Side-chain changes in an antibody Fv modelled against a putative dehydratase

The target was the putative pterin-4-alpha-carbinolamine dehydratase of Ephemeroptericola cinctiostellae.

Target sequence: MVDVSDELKNSVECLSGWDHDVLFSMIHKTFVFKNFNQAFGFMTRVALYAEQVNHHPDWRNAWNTVHVILTTVDVGGLTIKDVAMAEFMDGVHSQIQAF

Starting Fv, numbered sequentially along each chain: VH: DVQLQESGPSLVKPSQTLSLTCSVTGDSKRIYVLSWIRKFPGNRLEYMGYVDSDGDTKYNPSLKSRISITRDTSKNQYYLDLNSVTTEDTATYYCANEAGEYWGQGTLVTVSA VL: DIVLTQSPATLSVTPGNSVSLSCRASQSIFWFIHWYQQKSHESPRLLIKFVSNRESGIPSRFSGSGSGTDFTLSINSVETEDFGMYFCQQSSRNPLTFGGGTKLEIK

In silico complex, binder last:
């Protein structure tokens, strides 16, 4: 039986474009968009998902750029919720870039 | 509080394996990630790798074929093995916890024929 | 690998004066930068994490600033106990890397 911790670590390593801060147990990524409308639209769509799953990113937006940090504060590290959020964000980013 | 202390040989011959031990005393439950860092002559620091509380490791790619980090939780000890050393591996070796909150005193290892 | 370039390599200062130490990253590390102090014959000590967050027990004369690729450690009114080496470190991307260091010495 695979350790839940091992399964999580494998899932994190499969994330494309996400960097892992091993010192503080968080993953992070920068999303760049054509303009502010796209960046804010990305954040709005992610915010709806975040509320639905009760898991929220730590992020900053400046014009067309969104900087995201994901971690699970009450655990003090990464969980599958962080991976699911990262995958959702990547999907939204892809959809926006296709238009 | 937590104390870290490195131990091992101070002289190693080229092509041999450098083996070091990091002993943890005090509240060892506060160590979630144990890292090895080395400082070369000339003050350059290199992050070598770590082992976490699950026993999983991550190594600096420049060392991946030569480095092994292991632990013995029953002894509260962590081990560094560096294979096939050369004189370029001469450095002071440190163990440290995840955020660099606790560091060992360092141990100088000279690689010389 | 992300290269961190610290400047100057050596900084001479009279105690009581203020100094700034520079760390420049080869690519954006956002705010994933940390500063360490190493005095002679001592191990490194974490001073500041994530640009500006002082570690417990670090005097308020130490402060950090910057973003993206350009970061600064400032020491307001340097004291004799502050002389030694200062290193920046990034945790944004593996492998973790350190800067080459700045030596702070008495003028």
């Amino acid at each position: 039986m695979v350790d839940v911790s091992d399964e999580l670590k494998n899932s994190v390593e499969c994330l494309s474009g996400w960097d892992h801060d091993v010192l503080f147990s968080m993953i992070h990524k920068t999303f760049v968009f054509k303009n502010f409308n796209q960046a804010f639209g990305f954040m709005t769509r992610v915010a709806l998902y975040a509320e639905q799953v009760n898991h929220h990113p730590d992020w900053r937006n400046a014009w067309n750029t969104v900087h995201v940090i994901l971690t699970t504060v009450d655990v003090g590290g990464l969980t599958i919720k962080d991976v699911a959020m990262a995958e959702f964000m990547d999907g939204v980013h892809s959809q926006i870039q296709a238009f | 509080d937590v104390q870290l202390q490195e131990s091992g040989p101070s002289l190693v011959k080229p092509s041999q394996t450098l083996s070091l031990t990091c002993s943890v005393t005090g509240d060892s439950k506060r160590i979630y990630v144990l890292s090895w860092i080395r400082k070369f002559p000339g003050n350059r620091l290199e992050y070598m790798g770590y082992v976490d509380s699950d026993g999983d490791t991550k190594y600096n790619p420049s060392l991946k074929s030569r480095i092994s980090i292991t632990r013995d939780t029953s002894k509260n000890q962590y081990y560094l093995d560096l294979n096939s050393v050369t004189t370029e591996d001469t450095a002071t070796y440190y163990c440290a916890n995840e955020a660099g909150e606790y560091w060992g005193q360092g141990t100088l290892v000279t690689v010389s024929a | 690998d992300i290269v961190l370039t610290q400047s100057p390599a050596t900084l001479s200062v009279t105690p009581g004066n203020s100094v700034s130490l520079s760390c420049r990253a080869s690519q954006s590390i956002f705010w994933f930068i940390h500063w360490y102090q190493q005095k002679s014959h001592e191990s490194p000590r974490l001073l500041i994490k994530f640009v500006s967050n002082r570690e417990s027990g670090i005097p308020s004369r130490f402060s950090g600033s910057g973003s993206g690729t350009d970061f600064t450690l400032s020491i307001n009114s340097v004291e004799t106990e502050d002389f030694g080496m200062y290193f920046c470190q990034q945790s944004s991307r593996n492998p973790l890397t350190f800067g080459g260091g700045t030596k702070l010495e008495i003028k």

All structures and effects on binding were predicted computationally, and none was measured.

The first mutant changed the starting VL from F to T at position 50 (CDR-L2) and L to V at position 96 (CDR-L3). F50 had rested against target F24 and M26, and L96 against target L23. The pair weakened predicted affinity, and the mutant could not be placed reliably. Both replacements were smaller and may have left this hydrophobic patch poorly covered.

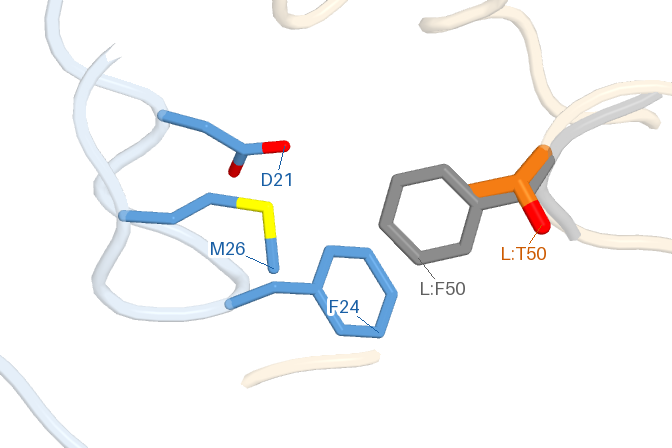
VL F to T at position 50, laid onto the earlier pose near target D21, F24 and M26, with the old side chain gray, the new one orange and the target's residues blue. Dashes in these pictures mark polar contacts in a single prediction; some don't hold up in repeat predictions, and the text doesn't count them.

The second mutant combined VH E to F at position 98 (CDR-H3) with VL F to Y at position 30, W to F at position 31 (both CDR-L1) and S to N at position 92 (CDR-L3). E98 had grazed target L23, F30 had met target H28, T30 and H67, W31 had covered target R60, H67 and I69, and S92 had made a backbone hydrogen bond to target H28. The Fv ended up binding far worse in the prediction. No dependable pose emerged, and no single change could be blamed.

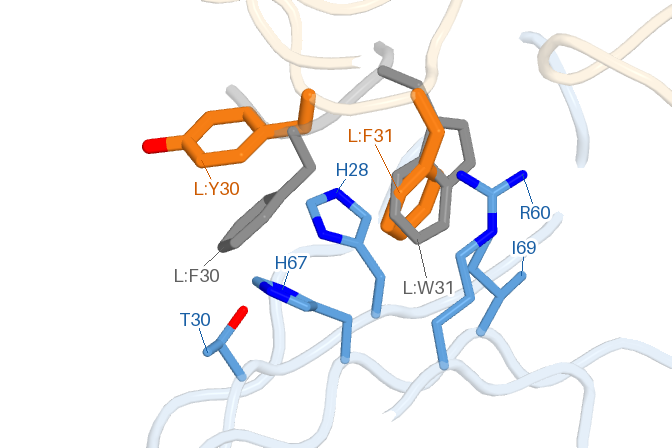
VL W to F at position 31 and F to Y at position 30, with target H28, T30, R60, H67 and I69.

In the third mutant, VL went from W to R at position 31 and R to K at position 93 (CDR-L3). W31 had lain on target R60, H67 and I69, while R93 had formed a salt bridge with target D19. Predicted binding improved, and this mutant replaced the starting design as the incumbent. K93 kept the bridge, and R31 made a new one with target D58 while lying against the like-charged target R60. The added ion pair may have outweighed that repulsion and the loss of some aromatic packing, although neither change was tested alone.

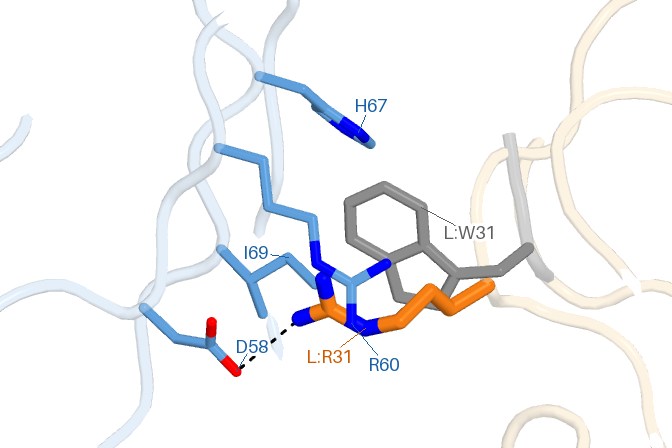
VL W to R at position 31, with target D58, R60, H67 and I69.

The fourth mutant changed VH E to D at position 98, where the glutamate had only brushed target V22 and L23. Its predicted grip was tighter, and it became the incumbent. The shorter acid merely grazed target L23, so the contacts did not explain the gain.

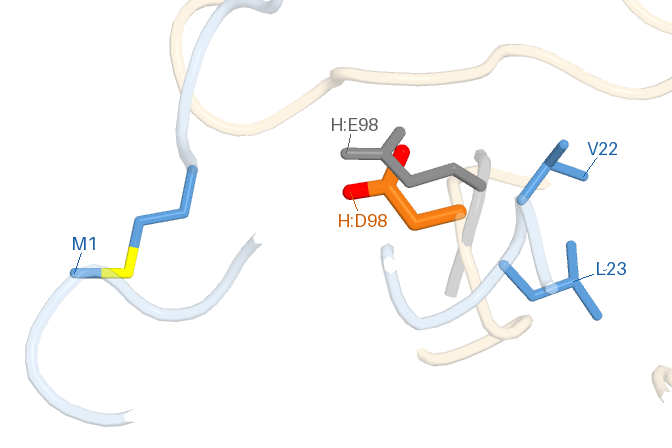
VH E to D at position 98, with target M1, V22 and L23.

The fifth mutant paired VH A to G at position 99 (CDR-H3) with VL S to A at position 92. A99 had leaned on target F24, and S92 had bonded to target H28 through the backbone. These changes lowered predicted affinity. A92 preserved the bond, which needed no side-chain hydroxyl, but G99 only skimmed target L23 and F24. The lost packing may have mattered in this setting.

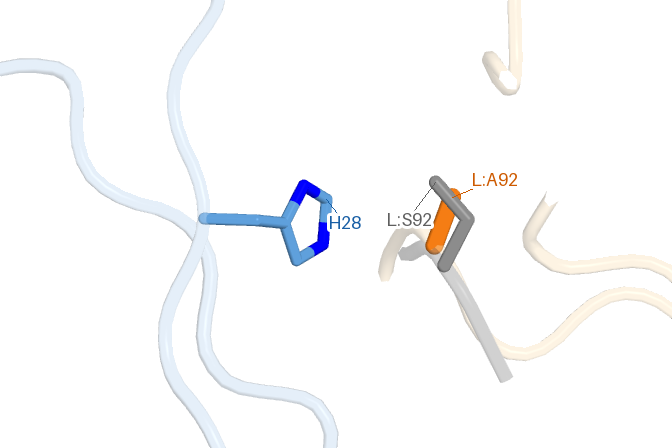
VL S to A at position 92, with target H28.

The sixth mutant changed VL F to Y at position 50, the ring lying over target F24 and M26. The Fv was predicted to bind worse. Y50 kept both contacts, reached target I69 and hydrogen-bonded to target D21, but the pose shifted. VH gained contacts with target L23, yet VH Y50 left target V22, VH D56 lost its salt bridge to target K9, and VL F32 left target D21. Accommodating the hydroxyl apparently cost more than its bond returned.

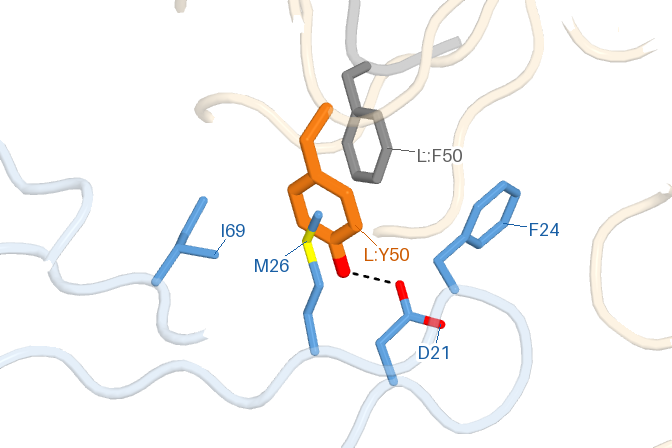
VL F to Y at position 50, with target D21, F24, M26 and I69.

The seventh mutant changed VH Y to L at position 32 (CDR-H1) and Y to R at position 50 (CDR-H2). Y32 had lightly touched target V22, and Y50 had sat firmly against it. Computed binding worsened sharply, leaving the pose uncertain. A charged arginine plausibly made a poor partner for valine, but its effect was not isolated.

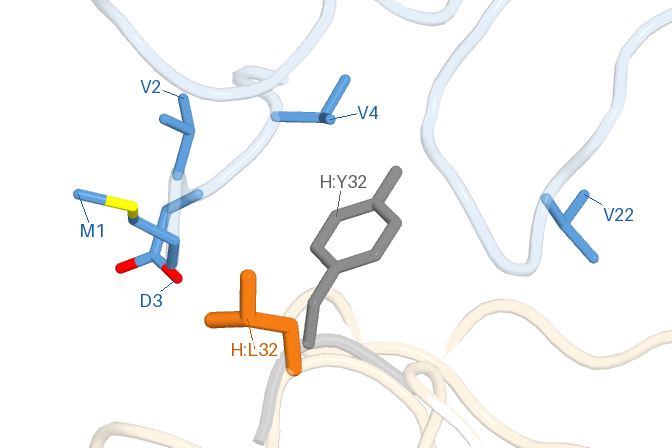
VH Y to L at position 32, laid onto the earlier pose, with target M1, V2, D3, V4 and V22.

The eighth mutant joined VH A to L at position 99 with VL S to G at position 91 (CDR-L3). A99 had contacted target F24, and S91 had hydrogen-bonded to target D21. The modelled grip was far looser, with no trustworthy pose. Glycine offered the aspartate no hydroxyl, which may have contributed.

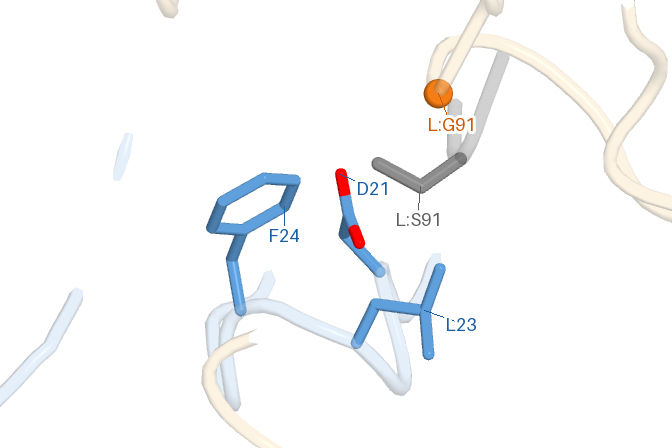
VL S to G at position 91, with target D21, L23 and F24.

The ninth mutant changed CDR-L1 of VL from F to I at position 32 and H to S at position 34. F32 had met target D21, H28 and I69, and H34 had met target F24. Predicted affinity fell steeply. Both replacements kept those partners, and VH V33 gained packing against target V22, so the contacts gave no explanation. The smaller side chains may have filled the space less well than the rings.

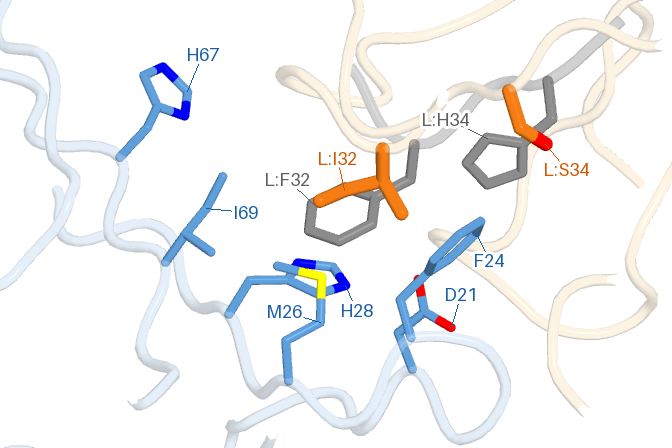
VL F to I at position 32 and H to S at position 34, with target D21, F24, M26, H28, H67 and I69.

The tenth mutant changed VH V to E at position 33 (CDR-H1) and Y to W at position 50. Both original residues had touched target V22, V33 only faintly. The Fv came out binding far worse in the model and had no well-defined placement. Either a charge or a larger ring could have disturbed this small nonpolar contact.

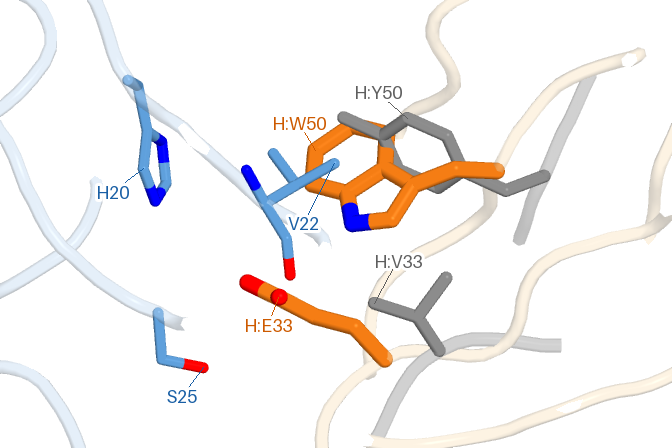
VH V to E at position 33 and Y to W at position 50, with target H20, V22 and S25.

The eleventh mutant carried VH D to Q at position 56 (CDR-H2) and D to T at position 98, with VL S to G at position 91 and N to D at position 94 (CDR-L3). D56 had paired with target K9 and S91 with target D21, while D98 had brushed target L23, and N94 target H20 and V22. Predicted binding deteriorated greatly, and no credible pose was found. Removing both a bridging charge and a hydroxyl was a plausible cause, though the four changes could not be separated.

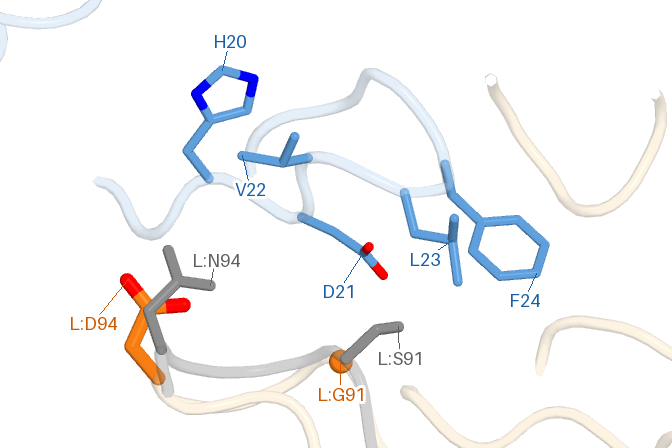
VL S to G at position 91 and N to D at position 94, with target H20, D21, V22, L23 and F24.

The twelfth mutant changed VH D to I at position 54 (CDR-H2). The aspartate had formed a salt bridge with target K9 while sitting near the like-charged target D6. The predicted grip was much looser, and the Fv could not be positioned with confidence. Attraction to the lysine evidently counted for more than any relief from the neighbouring acid.

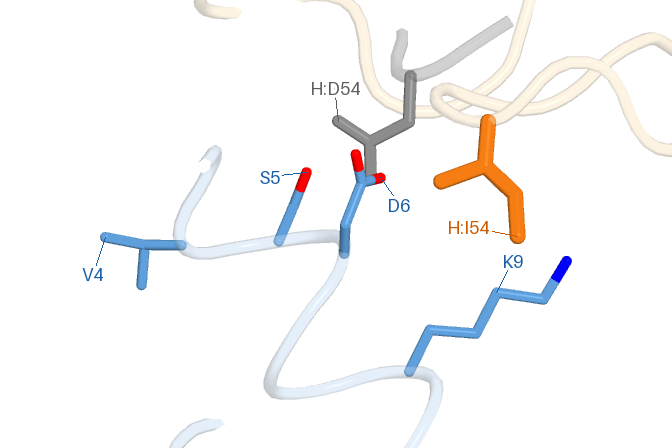
VH D to I at position 54, with target V4, S5, D6 and K9.

The thirteenth mutant combined VH R to G at position 30 (CDR-H1) with VL F to N at position 50. R30 had made no lasting contact, whereas F50 had covered target F24 and M26. The pair greatly weakened predicted affinity. G30 stayed out of contact, and N50 retained only target M26. The pose moved, adding some packing elsewhere but breaking the links from VH D56 to target K9 and from VL S92 to target H28. Loss of the ring was the likelier cause.

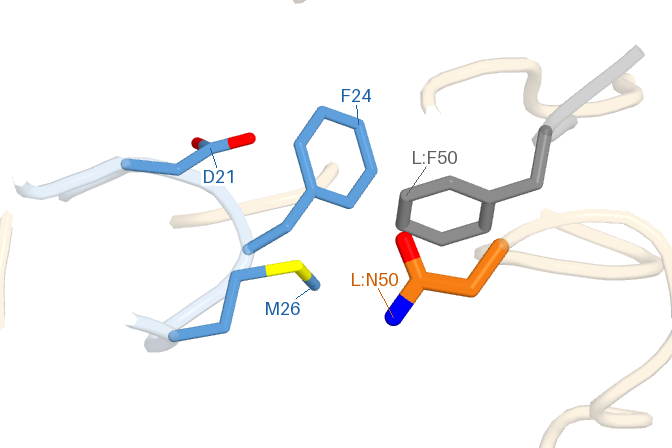
VL F to N at position 50, with target D21, F24 and M26.

The fourteenth mutant brought together VH A to G at position 99 and VL F to Y at position 30, S to T at position 91 and S to A at position 92. A99 had touched target F24, F30 had lain on target H67 and I69, and S91 and S92 had bonded to target D21 and H28 respectively. The Fv was predicted to bind better, and all four changes entered the incumbent. Both hydrogen bonds survived, Y30 also reached target R60, and VH V33 settled against target V22, while G99 made only glancing contacts. Since G99 and A92 had fared worse as a pair on the same background, the gain probably depended on Y30, T91 or both.

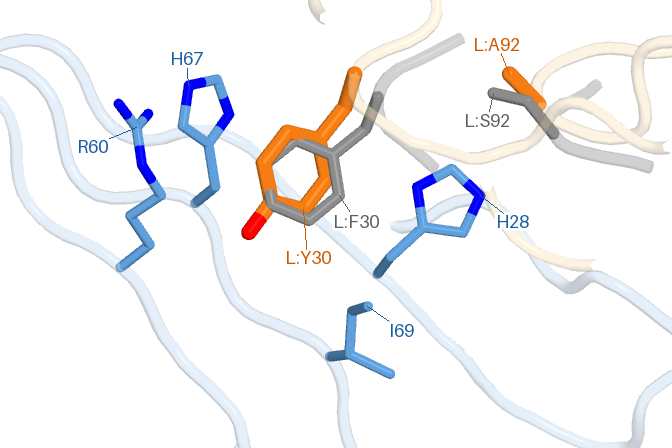
VL F to Y at position 30 and S to A at position 92, with target H28, R60, H67 and I69.

The fifteenth mutant changed VH Y to K at position 32 and VL S to D at position 52 (CDR-L2). Y32 had by then come to rest on target M1 and V2, and S52 had no consistent partner. Computed binding improved, making this the incumbent. K32 hydrogen-bonded to the backbone of target G76, while D52 remained out of contact. The long, flexible donor was the more evident explanation, although an indirect effect of VL D52 was possible.

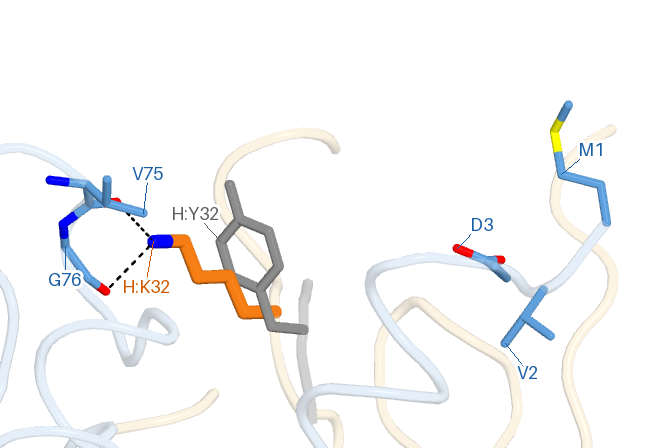
VH Y to K at position 32, with target M1, V2, D3, V75 and G76.

The sixteenth mutant changed VL T to Y at position 91, which had hydrogen-bonded to target D21. Its predicted grip was far looser, and its pose was unresolved. Tyrosine retained a hydroxyl, but on a ring probably too large for a site that had accepted serine and threonine.

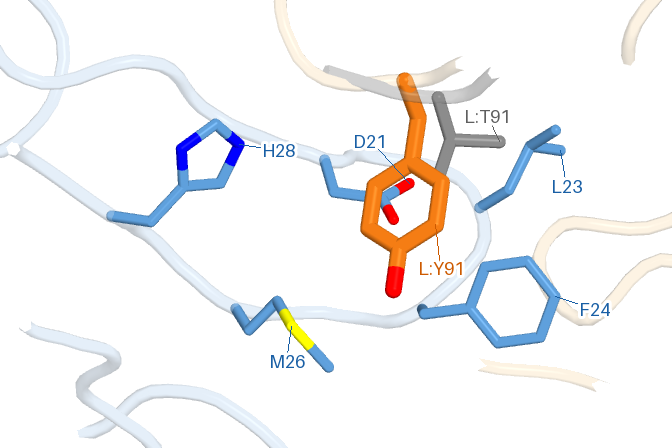
VL T to Y at position 91, with target D21, L23, F24, M26 and H28.

The seventeenth mutant changed VH G to K at position 99, where glycine had skimmed target L23 and F24. Predicted affinity stayed about the same, and the incumbent was retained. K99 lay against target F24 and VH D98 against target L23, suggesting room for a long side chain but little reward for it.

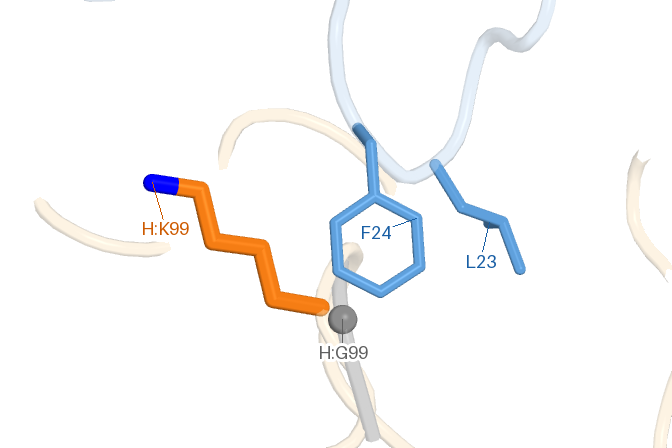
VH G to K at position 99, with target L23 and F24.

The best design was therefore the fifteenth mutant, carrying VH K32, D98 and G99 and VL Y30, R31, D52, T91, A92 and K93. It was predicted to bind far better than the starting Fv, with moderate confidence in the modelled interface.

Final Fv: VH: DVQLQESGPSLVKPSQTLSLTCSVTGDSKRIKVLSWIRKFPGNRLEYMGYVDSDGDTKYNPSLKSRISITRDTSKNQYYLDLNSVTTEDTATYYCANDGGEYWGQGTLVTVSA VL: DIVLTQSPATLSVTPGNSVSLSCRASQSIYRFIHWYQQKSHESPRLLIKFVDNRESGIPSRFSGSGSGTDFTLSINSVETEDFGMYFCQQTAKNPLTFGGGTKLEIK

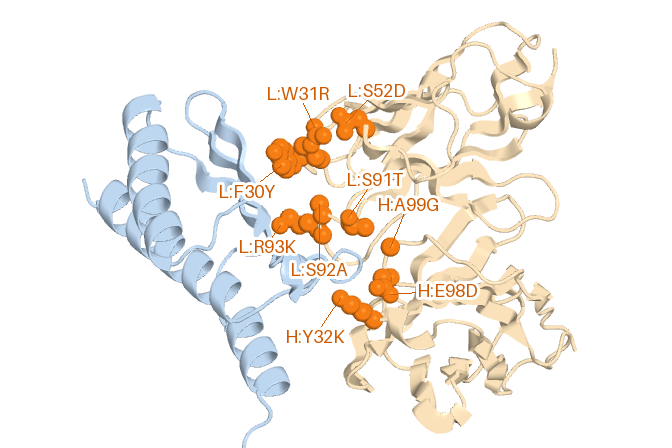
The whole final complex, with the target pale blue, the Fv pale orange and the side chains that differ from the start as orange spheres.

Overall, the predictions favored nonpolar and ring contacts over target V22, L23, F24 and M26, supplied by VH Y50 and VL H34, F50 and L96, with VL F32 extending to target H28 and I69. Phenylalanine outperformed every alternative tried at VL position 50. Around this patch they favored VH D52, D54 and D56 facing target K9, a small hydroxyl-bearing residue at VL position 91 for target D21, a base at VL position 93 for target D19, and a backbone bond from VL position 92 to target H28. VH K32 and VL Y30 and R31 suited the periphery, though each arrived with other changes, and the R31 bridge to target D58 was not evident in the final model. The predictions weighed against shrinking the central side chains, replacing VH Y50, removing the acid at VH position 54, and placing either glycine or a bulky ring at VL position 91.